# Editing a nanobody against the FMN reductase RutF

The target is RutF, an NADH-dependent FMN reductase from Gordonia, possibly just one domain of it.

Target sequence: MPTQAFDHDAFKKAVGQFPSGLTIVTGVDDGRPHGMTLQSFMSLSLEPALIAIAPARTSTTWPVIAETGSFAVNILSEQHSELARKFASSGGDRFESLDYTTTYTGNPILGETVTWFDCRIADILDGGDHVIVLGEVLELGQAEESTPREPIIFHRSGFRRLAEPTPPSFPRPQPPELTRRRIAPAGHPALPTRRPPVHRERGDQ

Starting nanobody (VHH): QVQLVESGGGLVQAGGSLRLSCAASGFTSIILQMYWYRQAPGKEREWVAAIGTLTGKTEYADSVKGRFTISRDNAKNTVYLQMNSLKPEDTAVYYCYVRSVNDYWGQGTQVTVSA

Computed backbone of the complex, before any changes:
Amino acid sequence: MPTQAFDHDAFKKAVGQFPSGLTIVTGVDDGRPHGMTLQSFMSLSLEPALIAIAPARTSTTWPVIAETGSFAVNILSEQHSELARKFASSGGDRFESLDYTTTYTGNPILGETVTWFDCRIADILDGGDHVIVLGEVLELGQAEESTPREPIIFHRSGFRRLAEPTPPSFPRPQPPELTRRRIAPAGHPALPTRRPPVHRERGDQ
Amino acid sequence: QVQLVESGGGLVQAGGSLRLSCAASGFTSIILQMYWYRQAPGKEREWVAAIGTLTGKTEYADSVKGRFTISRDNAKNTVYLQMNSLKPEDTAVYYCYVRSVNDYWGQGTQVTVSA
Repeated sequence: MPTQAFDHDAFKKAVGQFPSGLTIVTGVDDGRPHGMTLQSFMSLSLEPALIAIAPARTSTTWPVIAETGSFAVNILSEQHSELARKFASSGGDRFESLDYTTTYTGNPILGETVTWFDCRIADILDGGDHVIVLGEVLELGQAEESTPREPIIFHRSGFRRLAEPTPPSFPRPQPPELTRRRIAPAGHPALPTRRPPVHRERGDQ
Repeated sequence: QVQLVESGGGLVQAGGSLRLSCAASGFTSIILQMYWYRQAPGKEREWVAAIGTLTGKTEYADSVKGRFTISRDNAKNTVYLQMNSLKPEDTAVYYCYVRSVNDYWGQGTQVTVSA
């Protein structure tokens, strides 16, 4: 069977044909918020309620979030294109002047999202130059039906908008109703940290 | 079966040193944080030191800073506590505590520092 050899550019181009939403994954370490833009999000399971994300192993942000044991996923709306670029780029204080709330875990929830999930880490699996992180959903929120927000679409390395709906040939799935659940950390809730000077020059992509 | 096995405790004179080990086995999920706690007779269990397994970031209780060093060997899923300049008030049962997807405690190892 003939195969066409491909390089990384050909692979990225082919993968980029699959449209997706876009997320900012957030966490908190010793009261300090952290976040990173991440395309690789999928729903996984209803029982238990699971989602998955796939951070790159080169990320300097994901290890900080991961060590806390929890994270939030913020599904971005059309208004978030500049925020998505901010959390994808190196440097600067990503949270300076940013309006956000927090959940029971303390994880930042960004304003004007389509929906969000707050998760405990259920597992971390090998994914080559990425890890696959399973998140058990503890809490979620979504825009009220009276004020829905349209998602930002990421396709062919660019931001897109949804067109007007074409009537579907089958019913659209409704978002699941999830009961809030709390993780009660045993003894010491998180690594007690001060801002160490060791990593001040590293950024995330 | 998840197991945490502490070792290296014992009797030592003030000013001496001990090195505690905690070997973690049976974990099917990544270990995110490893800790040492201690409990003296009649006292509540208190945090001593912590290390992040991904970043290597360490922290210490004020009472042990400069005397104790936490370290890890990720290949062996083992955490160490090097205890130097030991004082009688360091006498306690020392517990390993591991945070993964769940939280786990070891059985403890006795450290006794004689005057």

Numbering is sequential along each chain, not by an antibody scheme. The target site combines a helical patch (Pro63, Val64, Ala66, Glu67), strand residues (Asp29, Ile121 to Asp126, Val131) and the loop residues Asp30 and Arg57.

Every structure and outcome here is a computed prediction, unconfirmed by experiment. Each variant adds edits to the reference, the best binder so far, and is compared with it.

## 1. p.Arg99Lys

Q: Binder Arg99, in CDR3, grazes target Ala190. What does lysine do there?

A: The modelled interface is essentially unchanged, and the reference stays. The binder shifts, bringing Lys99 against target Pro192. Keeping the positive charge may be what makes the exchange tolerable.

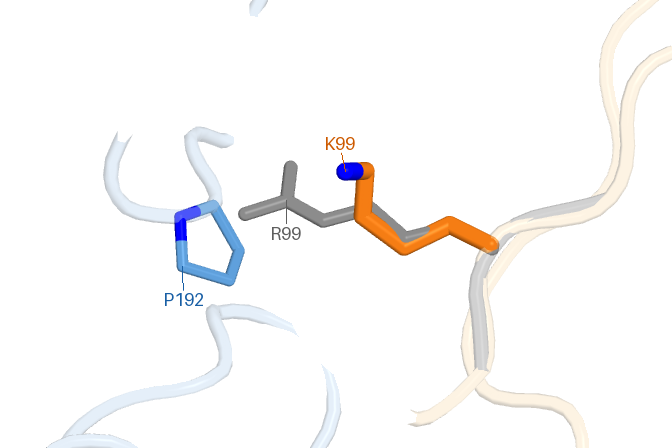
p.Arg99Lys near target Pro192, with the old binder overlaid on the new pose; in close-ups, old side chains are gray, new ones orange and target residues blue. Dashes in these pictures mark polar contacts in a single prediction; only those that persist from model to model count as bonds in the text.

## 2. p.Ile30Asn/p.Gln33Phe/p.Thr55Ser

Q: In CDR1, Ile30 rests on target Ile124 and Gln33 on Glu67. CDR2's Thr55 contacts target Pro63, Val64 and Glu67, hydrogen-bonding to the last. What if all three change?

A: The variant is far less likely to bind, by the model, and is dropped. No reliable pose emerges. Lost nonpolar surface at 30 and 55 could be responsible, but no edit is isolated.

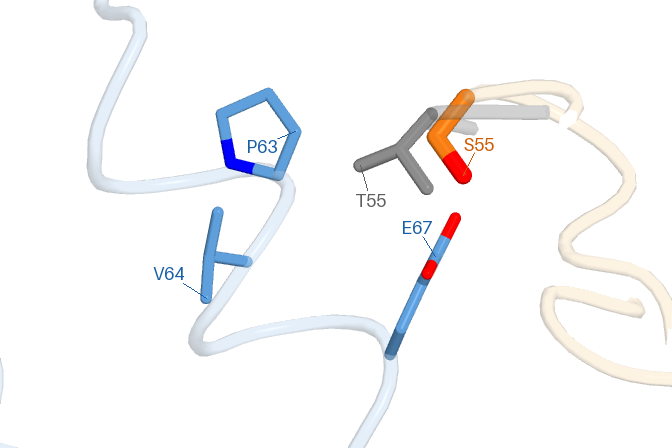
p.Thr55Ser on the reference pose, with target Pro63, Val64 and Glu67.

## 3. p.Tyr97Ile

Q: Binder Tyr97, at the base of CDR3, has no lasting target contact. Does isoleucine make a difference?

A: The modelled interface deteriorates, so tyrosine stays. The placement becomes uncertain, which the contacts do not explain; perhaps the ring supports the nanobody's own structure.

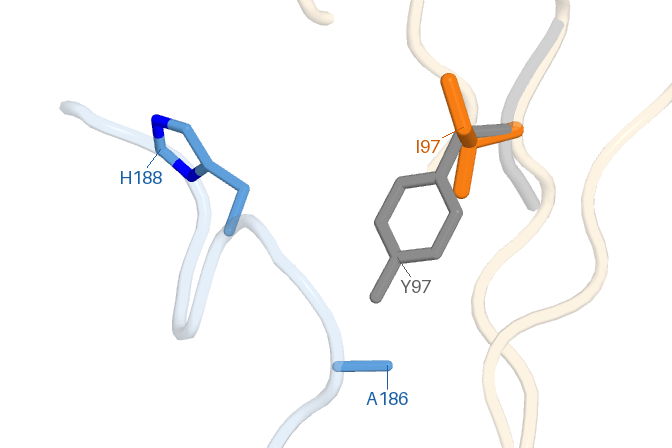
p.Tyr97Ile on the reference pose, with target Ala186 and His188.

## 4. p.Gly52Pro/p.Thr55Ile/p.Asp103Thr

Q: CDR2's Gly52 brushes target Glu67, Thr55 hydrogen-bonds to it, and CDR3's Asp103 has no regular partner. How does this combination fare?

A: It is predicted to destabilize the complex greatly and is discarded, with no dependable pose. Isoleucine lacks threonine's hydroxyl, and proline restricts the backbone, so either might disturb CDR2's hold on Glu67.

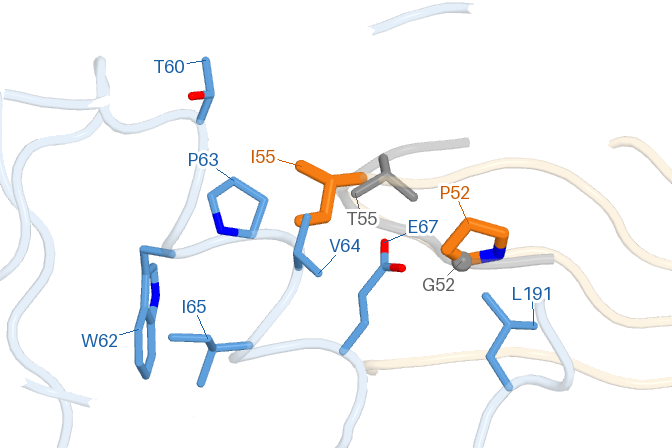
p.Thr55Ile/p.Gly52Pro on the reference pose, with target Pro63, Val64 and Glu67.

## 5. p.Gly52Met/p.Arg99Met/p.Asp103Met

Q: Binder Gly52 and Arg99 only skim target Glu67 and Ala190, respectively, and Asp103 has no settled contact. What do three methionines bring?

A: The modelled interface deteriorates sharply, and the reference holds. The binder finds no clear position. Crowding at 52 or the removal of two CDR3 charges might explain this.

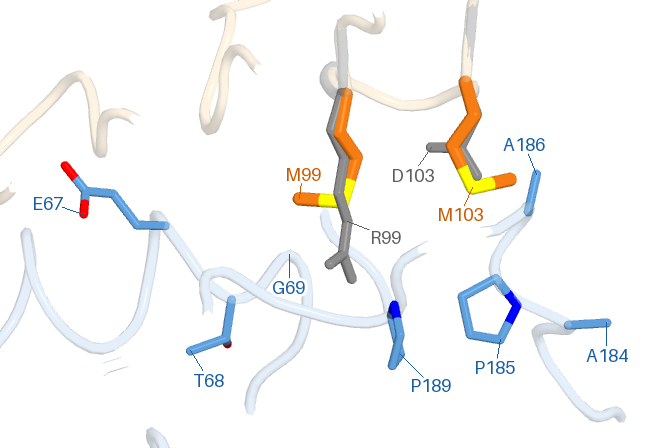
p.Arg99Met/p.Asp103Met on the reference pose, with target Glu67, Thr68 and Pro189.

## 6. p.Ser29Tyr/p.Arg99Leu

Q: CDR1's Ser29 lightly touches target Ala122 and Asp123, as Arg99 does Ala190. What follows from a ring at 29 and leucine at 99?

A: Binding becomes much less likely, by the model, and neither edit is kept. No convincing pose remains. Tyrosine may be too bulky beside the strand, or position 99 may prefer a charge.

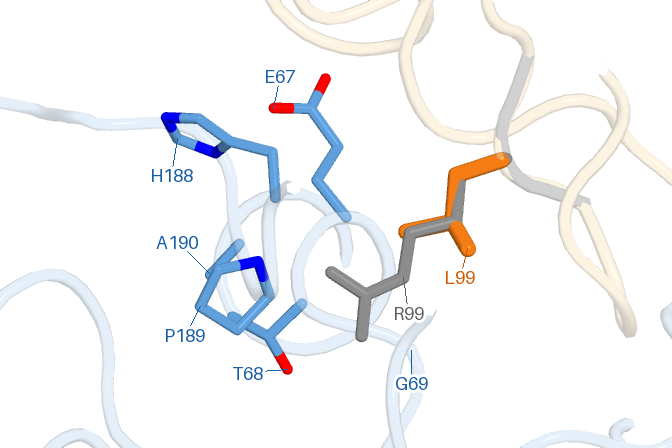
p.Arg99Leu on the reference pose, with target Thr68, Pro189 and Ala190.

## 7. p.Leu54Val

Q: CDR2's Leu54 lies against target Pro63 and Glu67, with a backbone hydrogen bond to Glu67. How does valine compare?

A: This single edit is predicted to destabilize the complex severely, so leucine stays. The model cannot place the variant reliably. Valine is also hydrophobic, but shorter and branched nearer the backbone, suggesting that shape matters here.

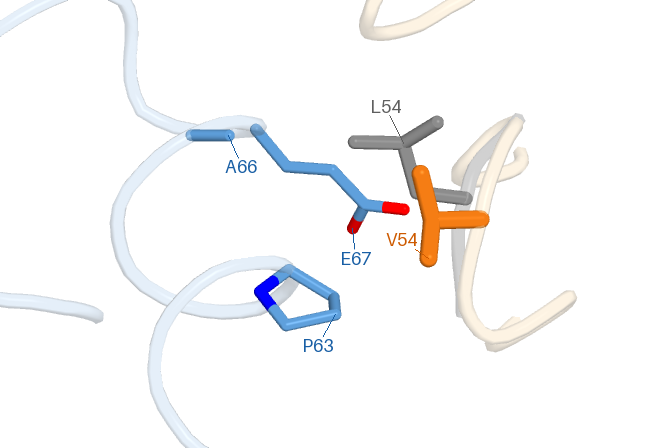
p.Leu54Val on the reference pose, with target Pro63, Ala66 and Glu67.

## 8. p.Gln33Met/p.Leu54Phe

Q: Binder Gln33 and Leu54 both lean on target Glu67, and Leu54 also on Pro63. What happens with methionine and phenylalanine?

A: The variant is less likely to bind, by the model, and is set aside. Its pose is unresolved. A rigid ring may fit poorly at 54, though methionine could share the blame.

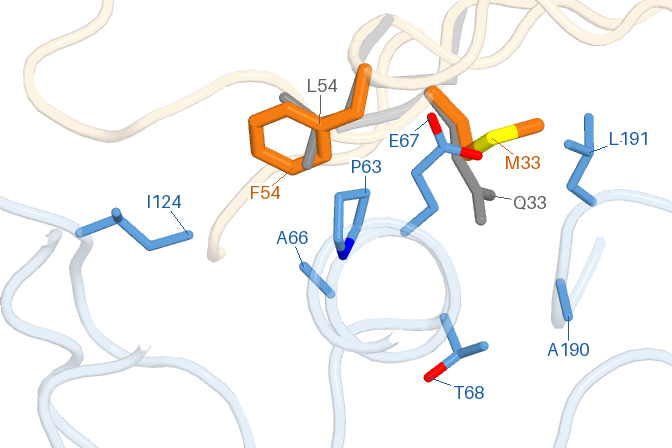
p.Leu54Phe/p.Gln33Met on the reference pose, with target Pro63, Ala66 and Glu67.

## 9. p.Gln33Lys/p.Val101Thr

Q: Binder Gln33 sits against target Glu67, and CDR3's Val101 against Ala122. What do an added charge and a hydroxyl do?

A: The modelled interface improves greatly, and this variant becomes the reference. In a shifted pose, Thr101 keeps the Ala122 contact and adds a backbone hydrogen bond to target Arg120. Lys33 only grazes Glu67, and binder Glu59 approaches the like-charged target Asp29. The new bond may help, as may lysine's charge near an acidic patch; the two edits cannot be separated.

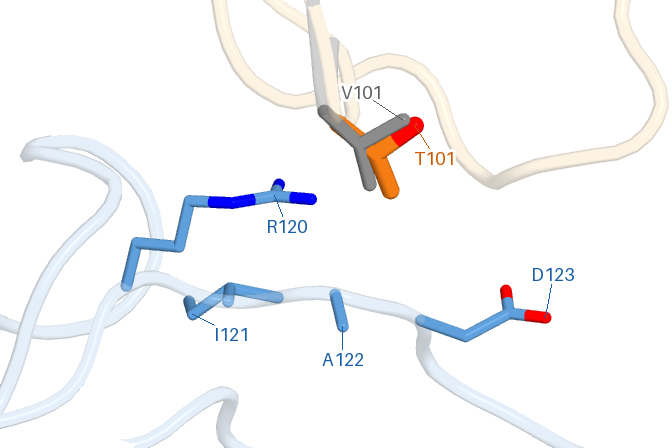
p.Val101Thr with target Arg120, Ile121, Ala122 and Asp123.

## 10. p.Leu32Arg/p.Lys33His/p.Thr101Leu

Q: CDR1's Leu32 covers target Ala66, Lys33 skims Glu67, and Thr101 engages Arg120 and Ala122. What comes of replacing all three?

A: By the model, binding is far less likely, and the edits are dropped. No trustworthy pose appears. Arginine puts a charge against a nonpolar alanine, and leucine removes the hydroxyl at 101; either could be costly.

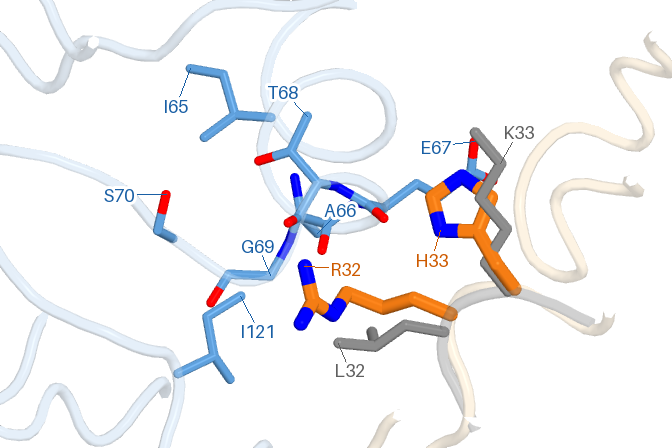
p.Leu32Arg/p.Lys33His on the reference pose, with target Ala66, Glu67 and Thr68.

## 11. p.Lys33Trp

Q: Binder Lys33 makes only glancing contact with target Glu67. What does tryptophan do in its place?

A: It is predicted to stabilize the complex and enters the reference. Trp33 presses on target Glu67, Thr193 and Arg194 and hydrogen-bonds to the Glu67 backbone. A broad ring with a hydrogen-bond donor plausibly suits this spot.

The binder also moves. Ile30 gains a backbone-to-backbone hydrogen bond with target Ile124, Leu32 reaches that same residue, and Tyr35 bonds to the target Thr193 backbone. Binder Glu59 leaves target Asp29, while Arg99 loses a hydrogen bond to target Thr68 and Thr101 its packing on Ala122.

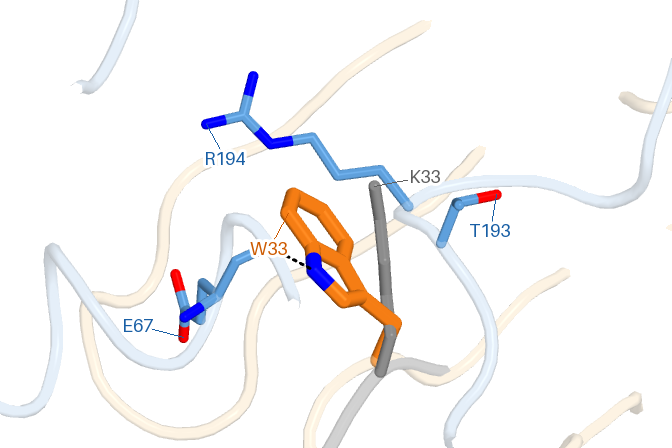
p.Lys33Trp with target Glu67, Thr193 and Arg194, the old binder overlaid on the new pose.

## 12. p.Tyr35Asp/p.Ala50Ile/p.Ser100Thr

Q: Binder Tyr35 packs and hydrogen-bonds along the target's C-terminal tail, from Thr193 to Pro196. Ala50 brushes tail residue Arg194, and Ser100 skims Pro189 to Pro192. How do these edits register?

A: Predicted stability is about the same, so the reference stands. After a shift, Asp35 merely grazes target Arg195, Ile50 rests on it, Thr100 has no consistent partner, and binder Tyr37 leaves target Pro196. The tail contacts may be worth little, unless Ile50 compensates.

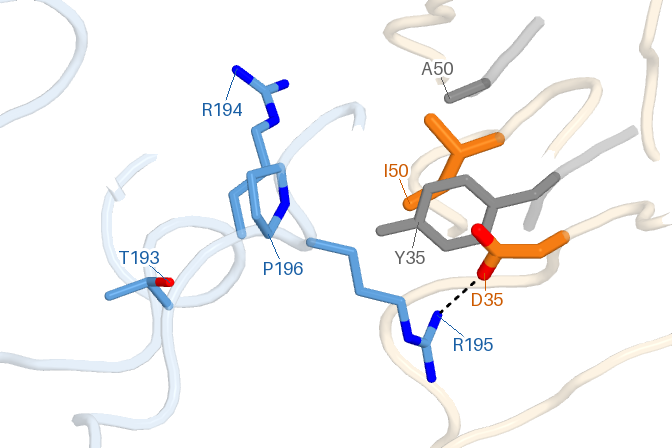
p.Tyr35Asp/p.Ala50Ile with target Thr193, Arg194, Arg195 and Pro196.

## 13. p.Tyr35Asp/p.Glu59Lys/p.Arg99Lys

Q: Binder Tyr35 lies along the tail, Glu59 forms a salt bridge with target Arg195, and Arg99 contacts Pro192. What is the effect of editing these together?

A: The variant is more likely to bind, by the model, and all three edits carry forward. The pose shifts, and none of the new residues holds a steady target contact. Trp33 releases target Arg194, and binder Lys57 moves away from that like charge. Relieved repulsion might contribute, but the contacts do not clearly explain the gain.

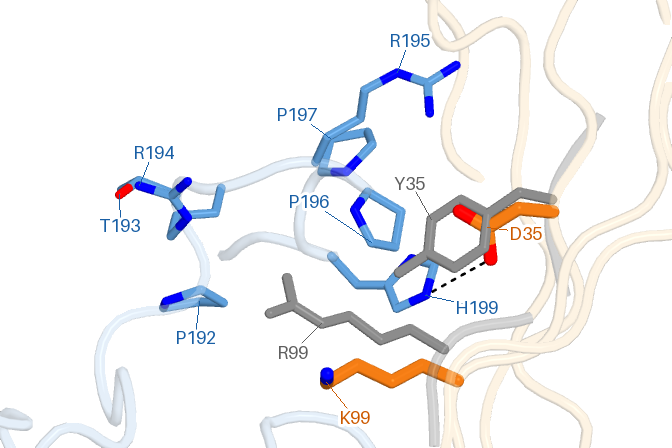
p.Tyr35Asp/p.Arg99Lys with the target stretch from Pro192 to Pro197.

## 14. p.Leu54Arg

Q: Binder Leu54 still lies on target Pro63 and Glu67. How does arginine behave beside that glutamate?

A: The modelled interface deteriorates markedly, and leucine remains. In the altered pose, Arg54 keeps the Pro63 contact and backbone hydrogen bond, but no longer packs against Glu67 and forms no salt bridge. Close nonpolar fit appears to count for more than opposite charge.

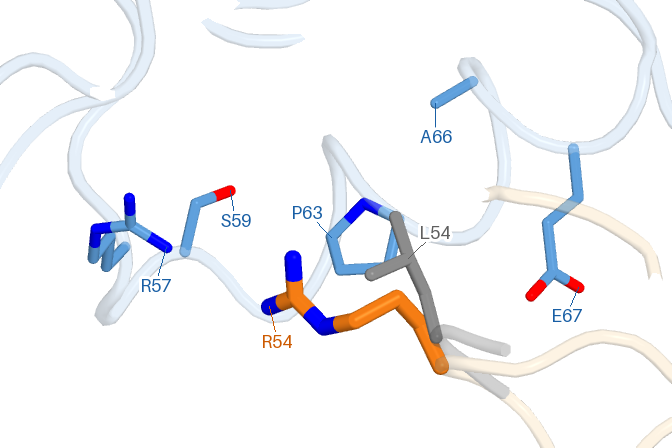
p.Leu54Arg with target Arg57, Pro63, Ala66 and Glu67.

## 15. p.Asp35Arg/p.Gly52Gln/p.Leu54Met

Q: Binder Asp35 has no stable partner, Gly52 brushes target Glu67, and Leu54 sits on Pro63 and Glu67. What do longer side chains do?

A: They are predicted to destabilize the complex strongly and are not kept. The docking is uncertain. Every variant replacing Gly52 has fared badly, hinting at limited room, although each carried other edits.

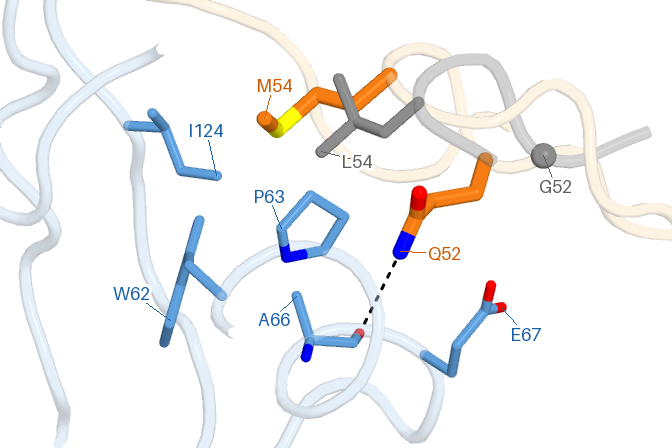
p.Leu54Met/p.Gly52Gln with target Trp62, Pro63, Ala66 and Glu67.

## 16. p.Ser29Pro/p.Leu54Met

Q: Binder Ser29 now hydrogen-bonds to target Asp123, while Leu54 holds Pro63 and Glu67. What about proline and methionine?

A: The model makes binding much less likely, leaving the reference in place. The pose moves, and Met54 retains leucine's contacts, while Pro29 touches Asp123 without the hydrogen bond. That missing bond is a plausible cause, though flexible methionine may also fit less well.

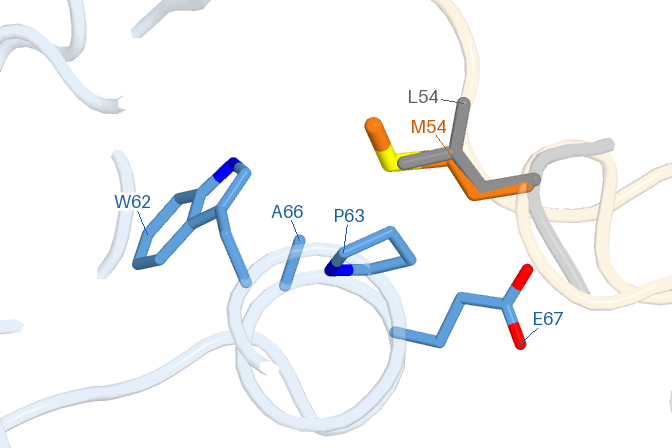
p.Leu54Met with target Trp62, Pro63, Ala66 and Glu67.

## 17. p.Lys59Glu

Q: Binder Lys59 has no persistent target contact. What does restoring glutamate do?

A: The modelled interface holds about level, and lysine stays. With a shift in pose, Glu59 packs on target Arg195 and regains the salt bridge. That pairing seems to add little, and Lys59 alone is unlikely to explain the gain in variant 13.

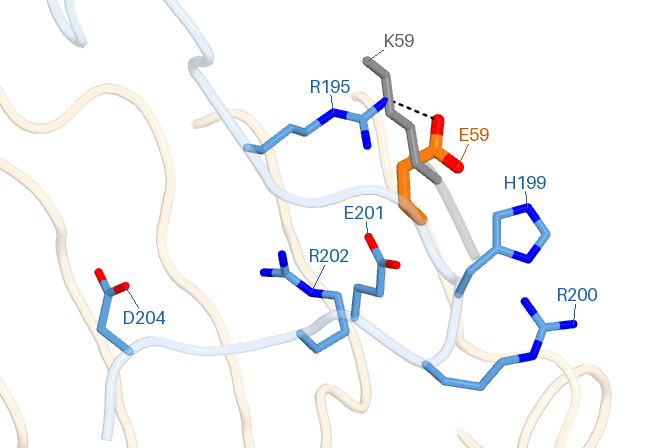
p.Lys59Glu with target Arg195, His199 and Arg200.

## 18. p.Ser29Tyr/p.Ile30Ala/p.Trp33Asn

Q: Binder Ser29 bonds to target Asp123, Ile30 pairs backbones with Ile124 and contacts it and Val131, and Trp33 engages Glu67. How does this CDR1 combination perform?

A: It is predicted to destabilize the complex substantially and is dropped. The binder shifts: Tyr29 touches Asp123 without bonding, Ala30 hardly reaches Ile124, and Asn33 keeps only the hydrogen bond to the Glu67 backbone. A new salt bridge between binder Lys59 and target Asp30 apparently cannot offset these combined losses.

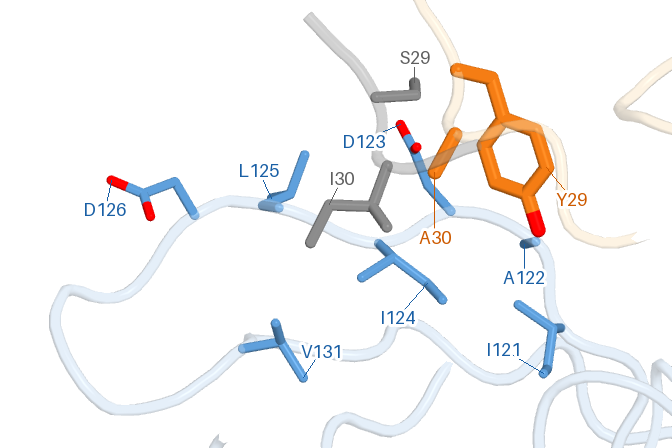
p.Ile30Ala/p.Ser29Tyr with target Asp123, Ile124 and Val131.

## The resulting design

The best design is variant 13, which differs from the start by p.Gln33Trp/p.Tyr35Asp/p.Glu59Lys/p.Arg99Lys/p.Val101Thr. By the model it is far more likely to bind than the start, and its interface is confidently predicted.

Final sequence: QVQLVESGGGLVQAGGSLRLSCAASGFTSIILWMDWYRQAPGKEREWVAAIGTLTGKTKYADSVKGRFTISRDNAKNTVYLQMNSLKPEDTAVYYCYVKSTNDYWGQGTQVTVSA

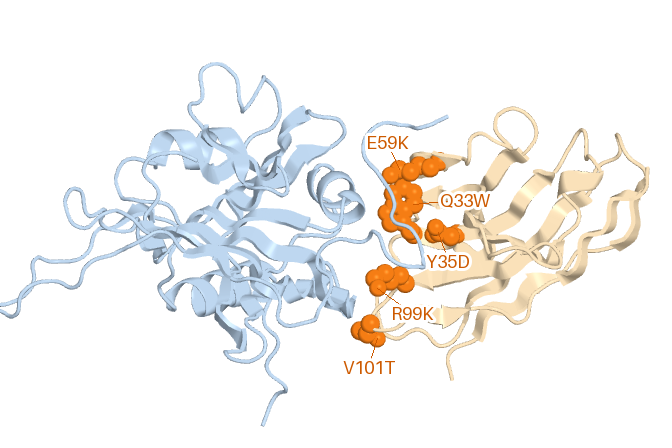
The final complex, with the target pale blue, the binder pale orange and side chains that differ from the start as orange spheres.

## What this target wants from a binder

At the target helix, the predictions favor a CDR2 wrapped around Glu67. Binder residues 53 to 55 make backbone hydrogen bonds to it, Leu54 covers target Pro63, and Thr55 adds a side-chain hydrogen bond and packing on Pro63 and Val64. Leucine at 54 is well supported, since valine and arginine each fare much worse alone. In CDR1, tryptophan is favored over lysine at 33, where it packs on Glu67 and bonds to its backbone.

Along the target strand, the model favors a small hydrogen-bond donor at binder 29 for Asp123, and branched hydrophobic residues at 30 and 32 for Ile124, Val131 and Ala66. Binder Thr101 ends up against target Asp123, and Lys57 forms salt bridges with target Asp29 and Asp30. These preferences rest on contacts and combined edits, so they are less certain.

The predictions argue against reshaping Leu54 or swapping Tyr97 for isoleucine and, more tentatively, against replacing Gly52 or putting tyrosine or proline at 29. They give little reason to pursue the target's tail: the favored design has no steady contact there, and restoring a salt bridge to it brings no clear predicted gain.